Client: The target is a DUF5615 family PIN-like protein from Actinomycetota.

Target sequence: MRLLLDANLSPRVAESLRDAGFDAVHVSDLDLLTASDDEIFDRAAEDGLVVVTADSDFGALLTMRRTKSPSVVHLRHVAELVAEVHTDLLVANLPQIAENLNRGAIVSLSPTRLAIRDLPIG

Starting minibinder: NLVIQGMYEGAVAAFESMKRESRENGVEISPEMEDRLGELVAEIEAAYVAASDPDADEDELALRAFLAFLEVMRLRRQYREELRRALQ

Co-folded model of the target and the binder:
């Protein structure tokens, strides 16, 4: 499972996830910083990446595409908090959802809730 | 309560990883840090156990577990900085 962090998360989150033993990159690492959501999704689907985002709703895009990939982790209610909180929330939850993400899922994640929807949706 | 389970398992893994790194590199976890980590893991475990009660306030328990988990991870970052400095 390789993670692609969207521009609304700091590159520090990707760095910290790598330090914790996860395979993670930021859109800036792939020259995708100014890419459209469609371009990010195309790249993630092609390369088998899981998109991680804090304040964008990729759900509409997944619904329109009706595909089984890419998987998405949507961090909810934490967008204004620091990169360490985003990292720690992901570190706590990624191991238990890894199989869902490998099969194709959209996961909504906050400090108090974890919800999983299998792809495709719509 | 999946989030509480994740935080408990993550905290245990973090503490075990720190103990392994300490043994492998000969850089001890201070007694104070080790005691604090043990207390934090116990707090998360207590929240996990309490969440099995159908009458429990799961959101409150999850938030308490999350705050404790953040402190575990802060101590881990502190130890890893100490380890990095010791190995220079």

Consultant: All the structures and binding outcomes here are computed predictions, not measurements.

Client: What does D59E+F66Y do to the starting binder?

Consultant: Predicted binding is greatly reduced. On binder helix 3, F66 rests against the target's nonpolar V85, L89 and P111, while D59 only grazes target T112 and R113. The candidate has no reliable placement on the target. Tyrosine's hydroxyl may be costly to bury in that patch, though the two changes aren't separated.

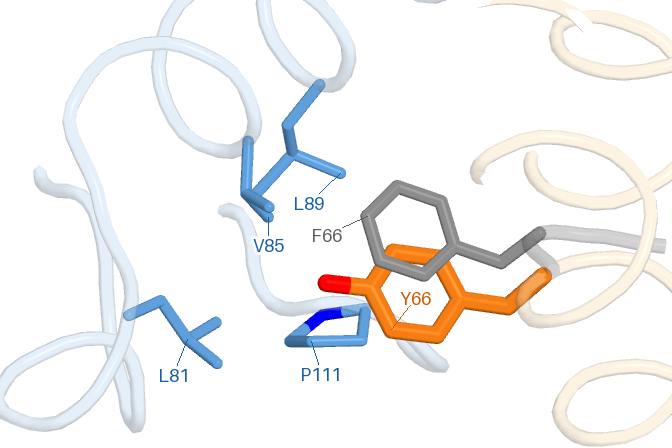
F66Y near target V85, L89 and P111, with the old side chain gray, the new one orange and target residues blue. Dashes in these pictures mark polar contacts in a single prediction; some don't hold up in repeat predictions, and the text doesn't count them.

Client: And L2E+V3W+G6S+R76N?

Consultant: The calculation strongly disfavors it, and no dependable complex emerges. On binder helix 1, L2 touches target L114 and makes a backbone hydrogen bond to target Q96, while V3 meets target T112 and R113. A charge beside leucine, or a bulky tryptophan in valine's place, could disrupt that fit.

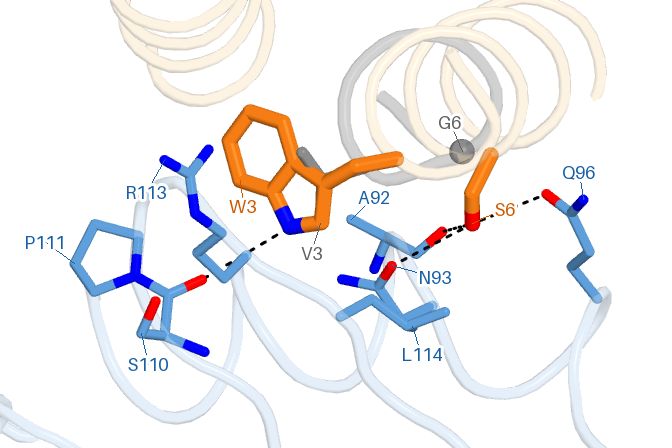
V3W and G6S with target A92, Q96, R113 and L114.

Client: How about D59N+A62L+L63V+R76S?

Consultant: It is a far poorer predicted binder, with no convincing bound arrangement. The binder's small A62 sits against target T112, which D59 and L63 only brush; binder R76 has no lasting contact. Leucine may be too large at 62, but the other changes could contribute.

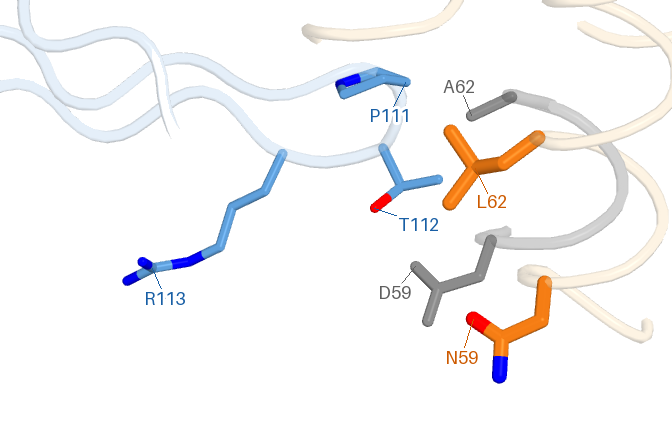
A62L and D59N beside target P111, T112 and R113.

Client: What happens with N1S+G6N?

Consultant: Predicted binding is improved, and this becomes the reference, the design that further changes build on. Binder G6 hardly reaches the target, whereas N6 hydrogen-bonds to target N93 and lies against target Q96. The new amide probably outweighs the loss of binder L2's backbone hydrogen bond, since position 1 makes no consistent contact before or after.

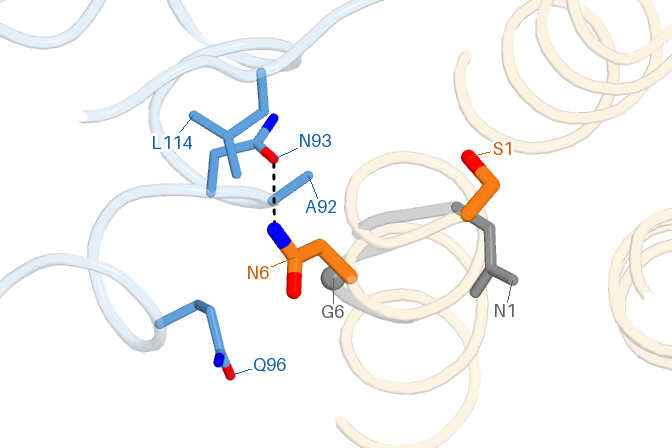
G6N and N1S with target A92, N93, Q96 and L114.

Client: How does L2F+L63Y+F66W+M73K compare with that reference?

Consultant: Predicted affinity is much lower, and the binder's position is uncertain. Before the changes, L2 contacts target L114, F66 covers the nonpolar patch, and M73 meets target D88. Three larger aromatic side chains may crowd the interface, though none can be singled out.

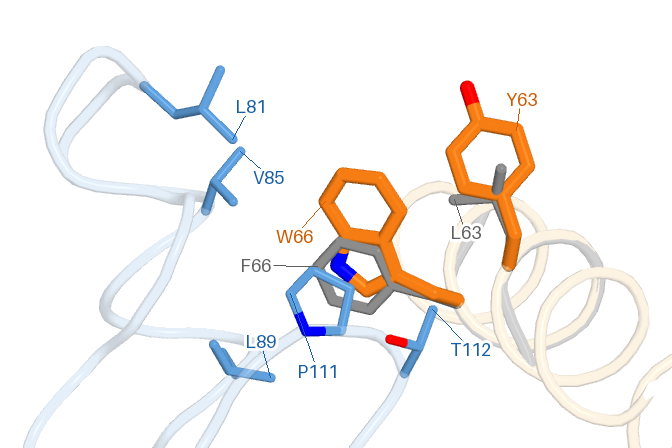
F66W and L63Y overlaid on the earlier design's pose, near target V85, L89, P111 and T112.

Client: What about A62M alone?

Consultant: The modelled interaction gets far weaker. Alanine fits against target T112, but with methionine there is no trustworthy docked structure. This single change suggests little room at binder position 62, in line with the earlier candidate containing leucine there.

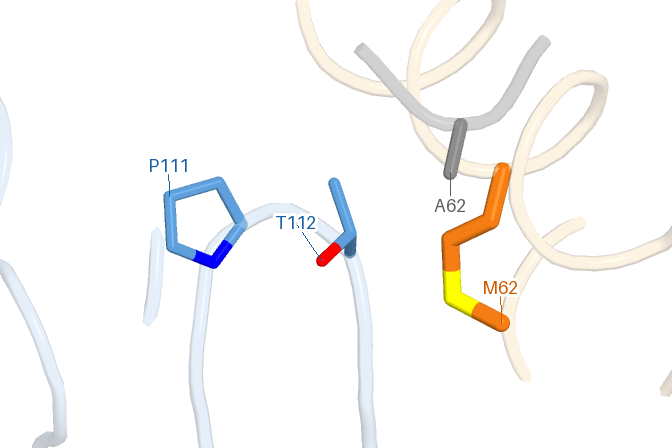
A62M beside target P111 and T112.

Client: And V3A?

Consultant: It is heavily disfavored by the calculation. In the reference, binder V3 touches target T112, R113 and L114; alanine keeps only a faint contact with T112. Valine's two extra methyl groups apparently fill space that matters along this stretch of loop and strand.

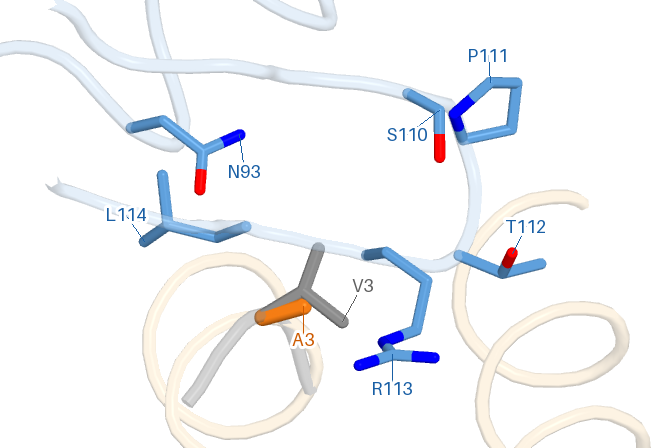
V3A with target T112, R113 and L114.

Client: What does G10Q do?

Consultant: Predicted affinity is higher. Binder G10 has no regular partner, while glutamine reaches A92 and P95 on the target helix. The gain seems to come from added surface contact, as no new hydrogen bond appears for it. The reference now carries N1S+G6N+G10Q.

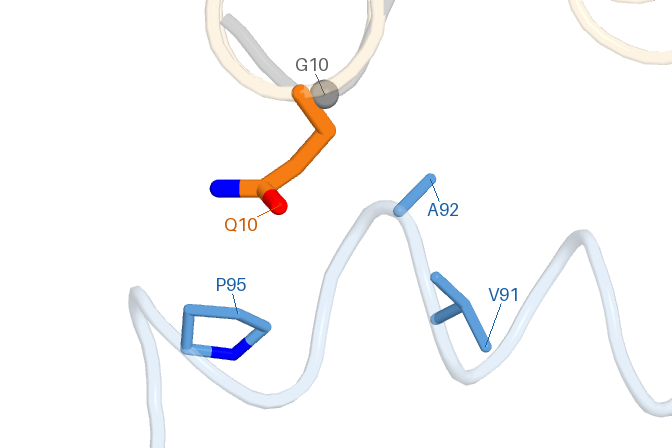
G10Q near target V91, A92 and P95.

Client: How does F66H+F69Y fare?

Consultant: Predicted binding is sharply reduced, leaving no credible placement. Binder F66 covers target V85, L89 and P111, and F69 lies against target D88 and A92. Both replacements keep a ring but add polarity, which may suit these contacts poorly because polar groups must shed water to be buried.

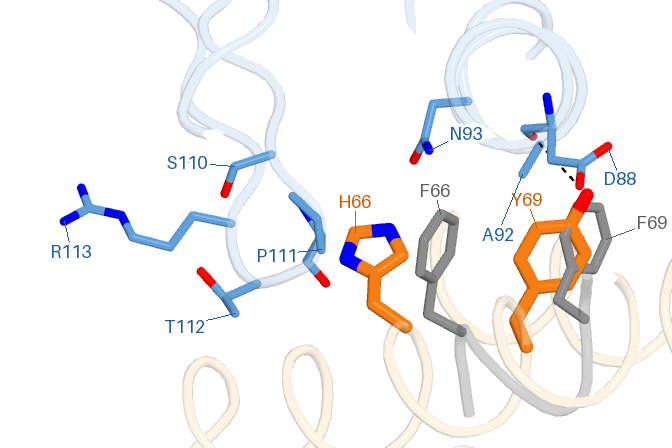
F66H and F69Y with target D88, A92 and P111.

Client: And V3T+N6L?

Consultant: This is a much poorer predicted binder, and its contacts can't be assigned. Threonine keeps valine's shape but brings a hydroxyl to the contact with target T112, R113 and L114. Leucine cannot reproduce binder N6's hydrogen bond to target N93. Either could be responsible.

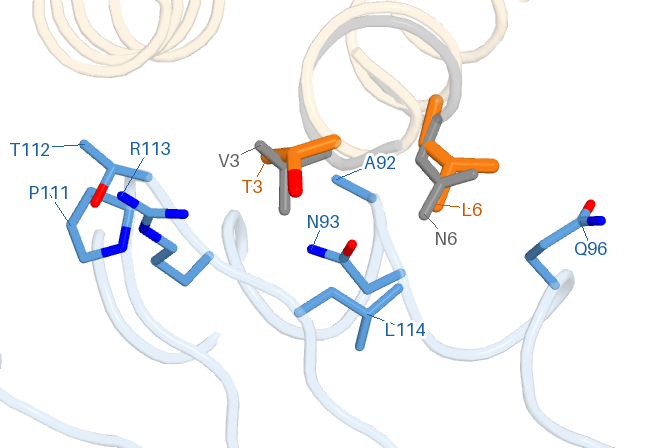
V3T and N6L with target N93, Q96, T112 and L114.

Client: What about L63W+F69Y+M73R+R77H?

Consultant: The calculation disfavors it by a wide margin. There are new contacts: binder W63 leans on target P111 and T112, and R73 reaches target V91 and forms a salt bridge with target D88. Binder Y69 keeps the same partners. However, H77 loses arginine's salt bridges to target E84 and D88, and binder L70 leaves target V85. Those losses, or the hydroxyl on Y69, may outweigh the additions.

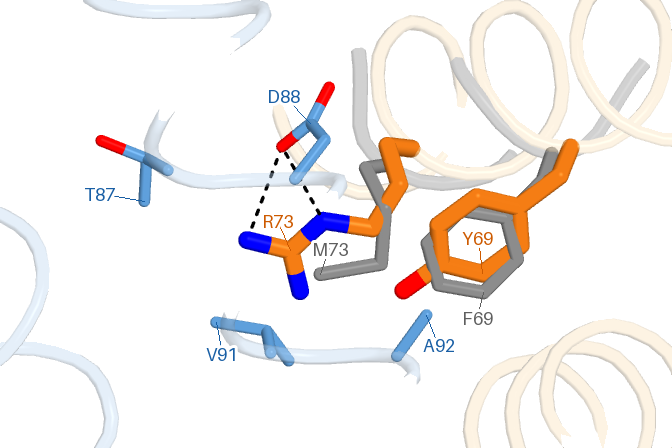
F69Y and M73R near target D88, V91 and A92.

Client: What comes of L2V+R77E?

Consultant: Predicted affinity is far lower, with no well-defined complex. Binder R77 pairs with the target's acidic E84 and D88, so glutamate would probably turn attraction into repulsion. Shortening binder L2 may also loosen its contact with target L114.

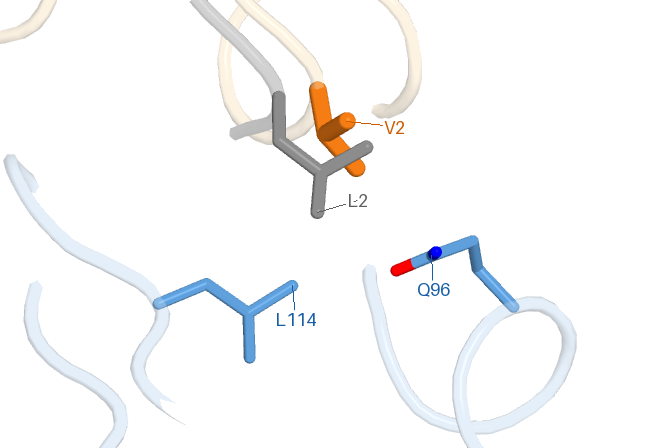
L2V beside target Q96 and L114.

Client: And V3I?

Consultant: Predicted binding is essentially unchanged, so the reference keeps V3. Isoleucine meets the same target residues, T112, R113 and L114. Taken with the alanine result, this suggests that a branched nonpolar side chain matters here, while one more carbon adds little.

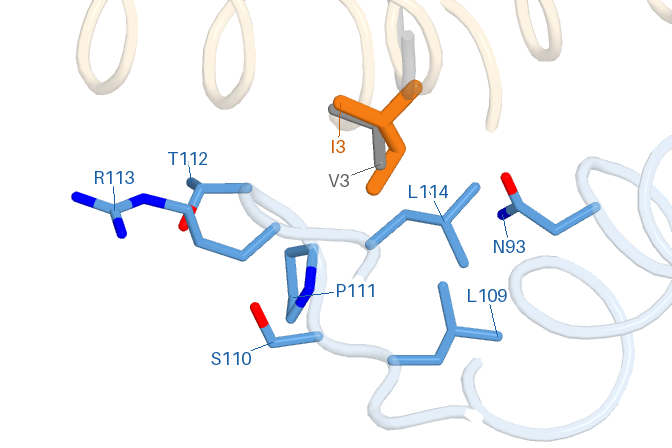
V3I with target T112, R113 and L114.

Client: What does L63E do?

Consultant: The modelled interaction gets weaker. Both leucine and glutamate only skim target T112, so the contacts don't explain the difference.

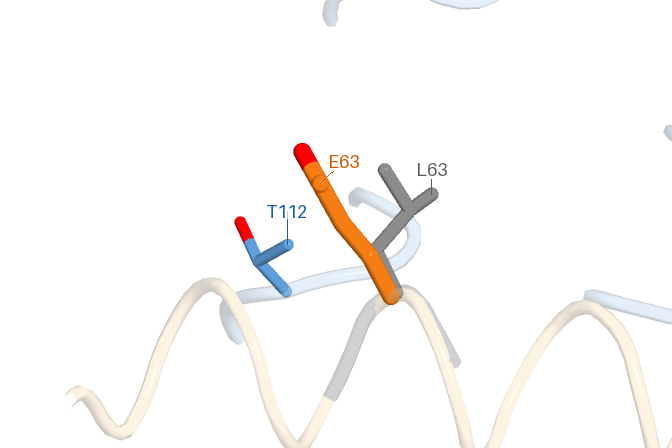
L63E near target T112.

Client: How about M7F+E9Q+L70V+R77D?

Consultant: Predicted binding is greatly reduced. Binder F7 gains contact with target L89 and A92, but Q9 loses glutamate's hydrogen bond to target Q96. Binder V70 scarcely reaches target D88, where leucine touched both it and V85, and D77 forfeits the salt bridges. Losing these helix 3 contacts plausibly accounts for much of the drop.

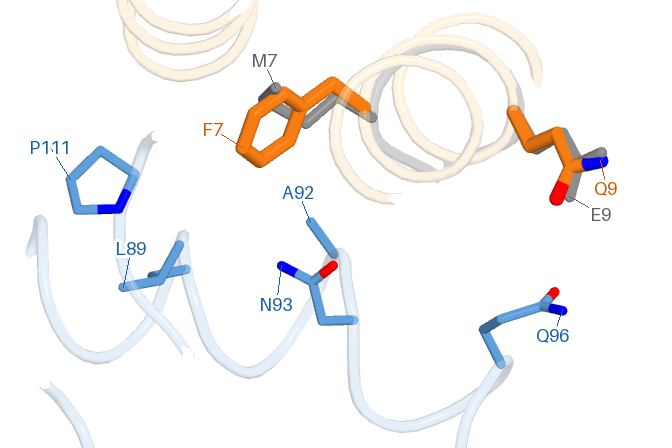
M7F and E9Q with target L89, A92 and Q96.

Client: And Q10I+F66I?

Consultant: It is strongly disfavored by the calculation, which finds no reliable way to seat it. The candidate replaces both the glutamine against target A92 and P95 and the ring against target V85, L89 and P111. Isoleucine is nonpolar but may lack the reach and flat face needed at 66; its effect isn't isolated.

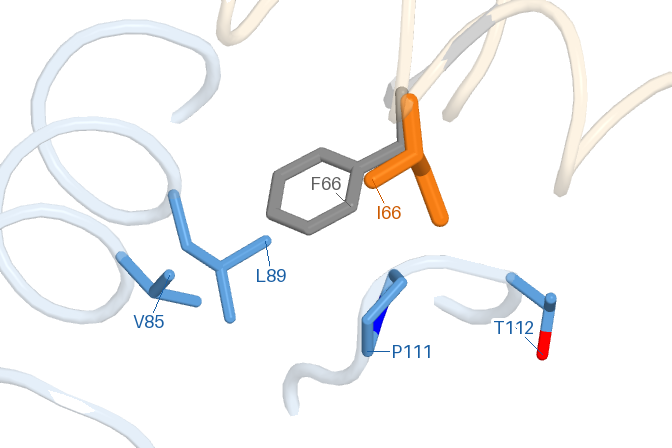
F66I overlaid on the earlier design's pose, with target V85, L89 and P111.

Client: What happens with L2V+F69L?

Consultant: The modelled interaction becomes much weaker, and the bound geometry is unclear. Binder L2 normally meets target L114, and F69 spans target D88 and A92. Both replacements are nonpolar but smaller, so they may leave gaps.

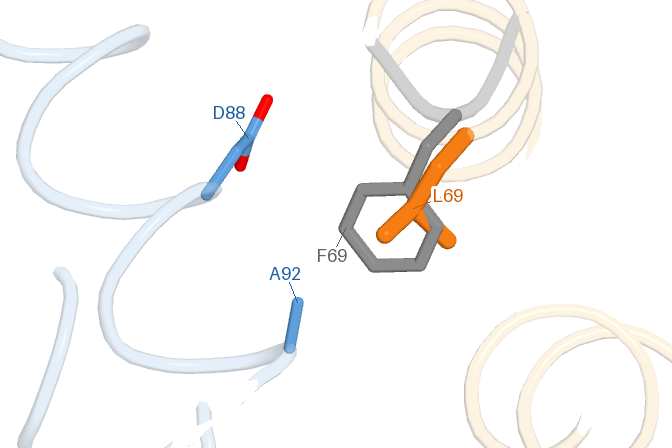
F69L overlaid on the earlier design's pose, beside target D88 and A92.

Client: How does M7Y+L37V+A68K+M73R fare?

Consultant: It is a better predicted binder and becomes the reference. Where binder M7 only brushes target A92 and P111, Y7 settles against both and hydrogen-bonds to the P111 backbone. Binder R73 keeps methionine's contact with target D88, adds a salt bridge to it and reaches target V91, this time with binder R77 retained. Positions 37 and 68 have no stable target contact either way, so Y7 and R73 are the likelier contributors, though neither is isolated.

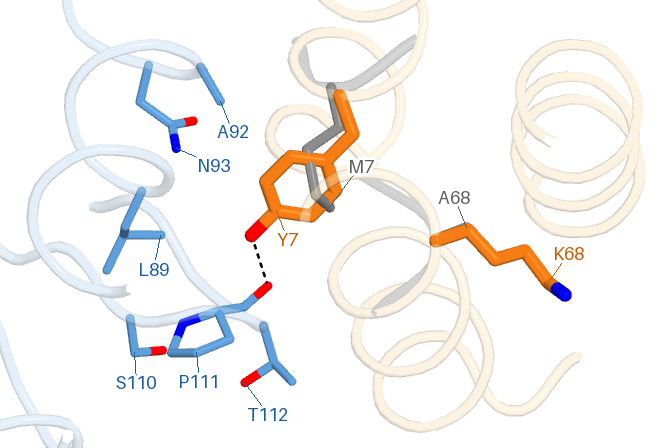
M7Y and A68K with target L89, A92 and P111.

Client: And Y7V+A62V?

Consultant: Predicted affinity is much lower, without a dependable binding position. Valine cannot supply binder Y7's ring or its hydrogen bond to target P111. At 62 it adds bulk beside target T112, where larger residues already appear unwelcome.

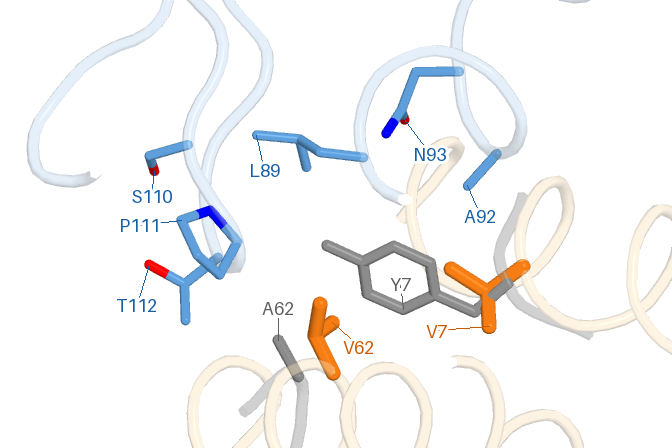
Y7V and A62V with target A92, P111 and T112.

Client: Which design comes out best overall?

Consultant: The one carrying N1S+G6N+M7Y+G10Q+L37V+A68K+M73R, a far better predicted binder than the start, with a confidently modelled interface.

Final sequence: SLVIQNYYEQAVAAFESMKRESRENGVEISPEMEDRVGELVAEIEAAYVAASDPDADEDELALRAFLKFLEVRRLRRQYREELRRALQ

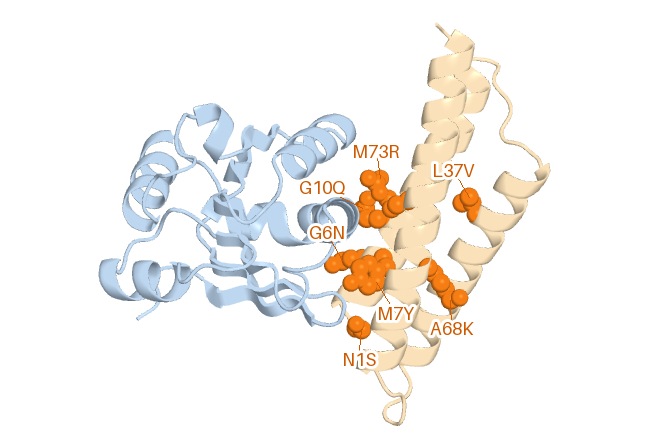
The whole final complex, with the target pale blue, the binder pale orange and side chains that differ from the start as orange spheres.

Client: So what does this target want from a binder?

Consultant: The predictions favor two helices combining close nonpolar contacts with well-placed polar groups. On binder helix 1, that means leucine at 2 against target L114, and valine or isoleucine at 3 against target T112, R113 and L114. It also means asparagine at 6 to hydrogen-bond with target N93, tyrosine at 7 to reach the target P111 backbone, and glutamine at 10 against target A92.

On binder helix 3, they favor a small alanine at 62 beside target T112, phenylalanine at 66 over target V85, L89 and P111, and F69 and L70 along the target helix. Arginines at 73 and 77 complement the target's acidic E84 and D88, and binder D59 pairs with target R113 in the final model.

Single changes argue against shrinking position 3, enlarging 62 or putting glutamate at 63. Combined changes suggest, less directly, that it is best to avoid replacing either phenylalanine or removing the positive charge at 77.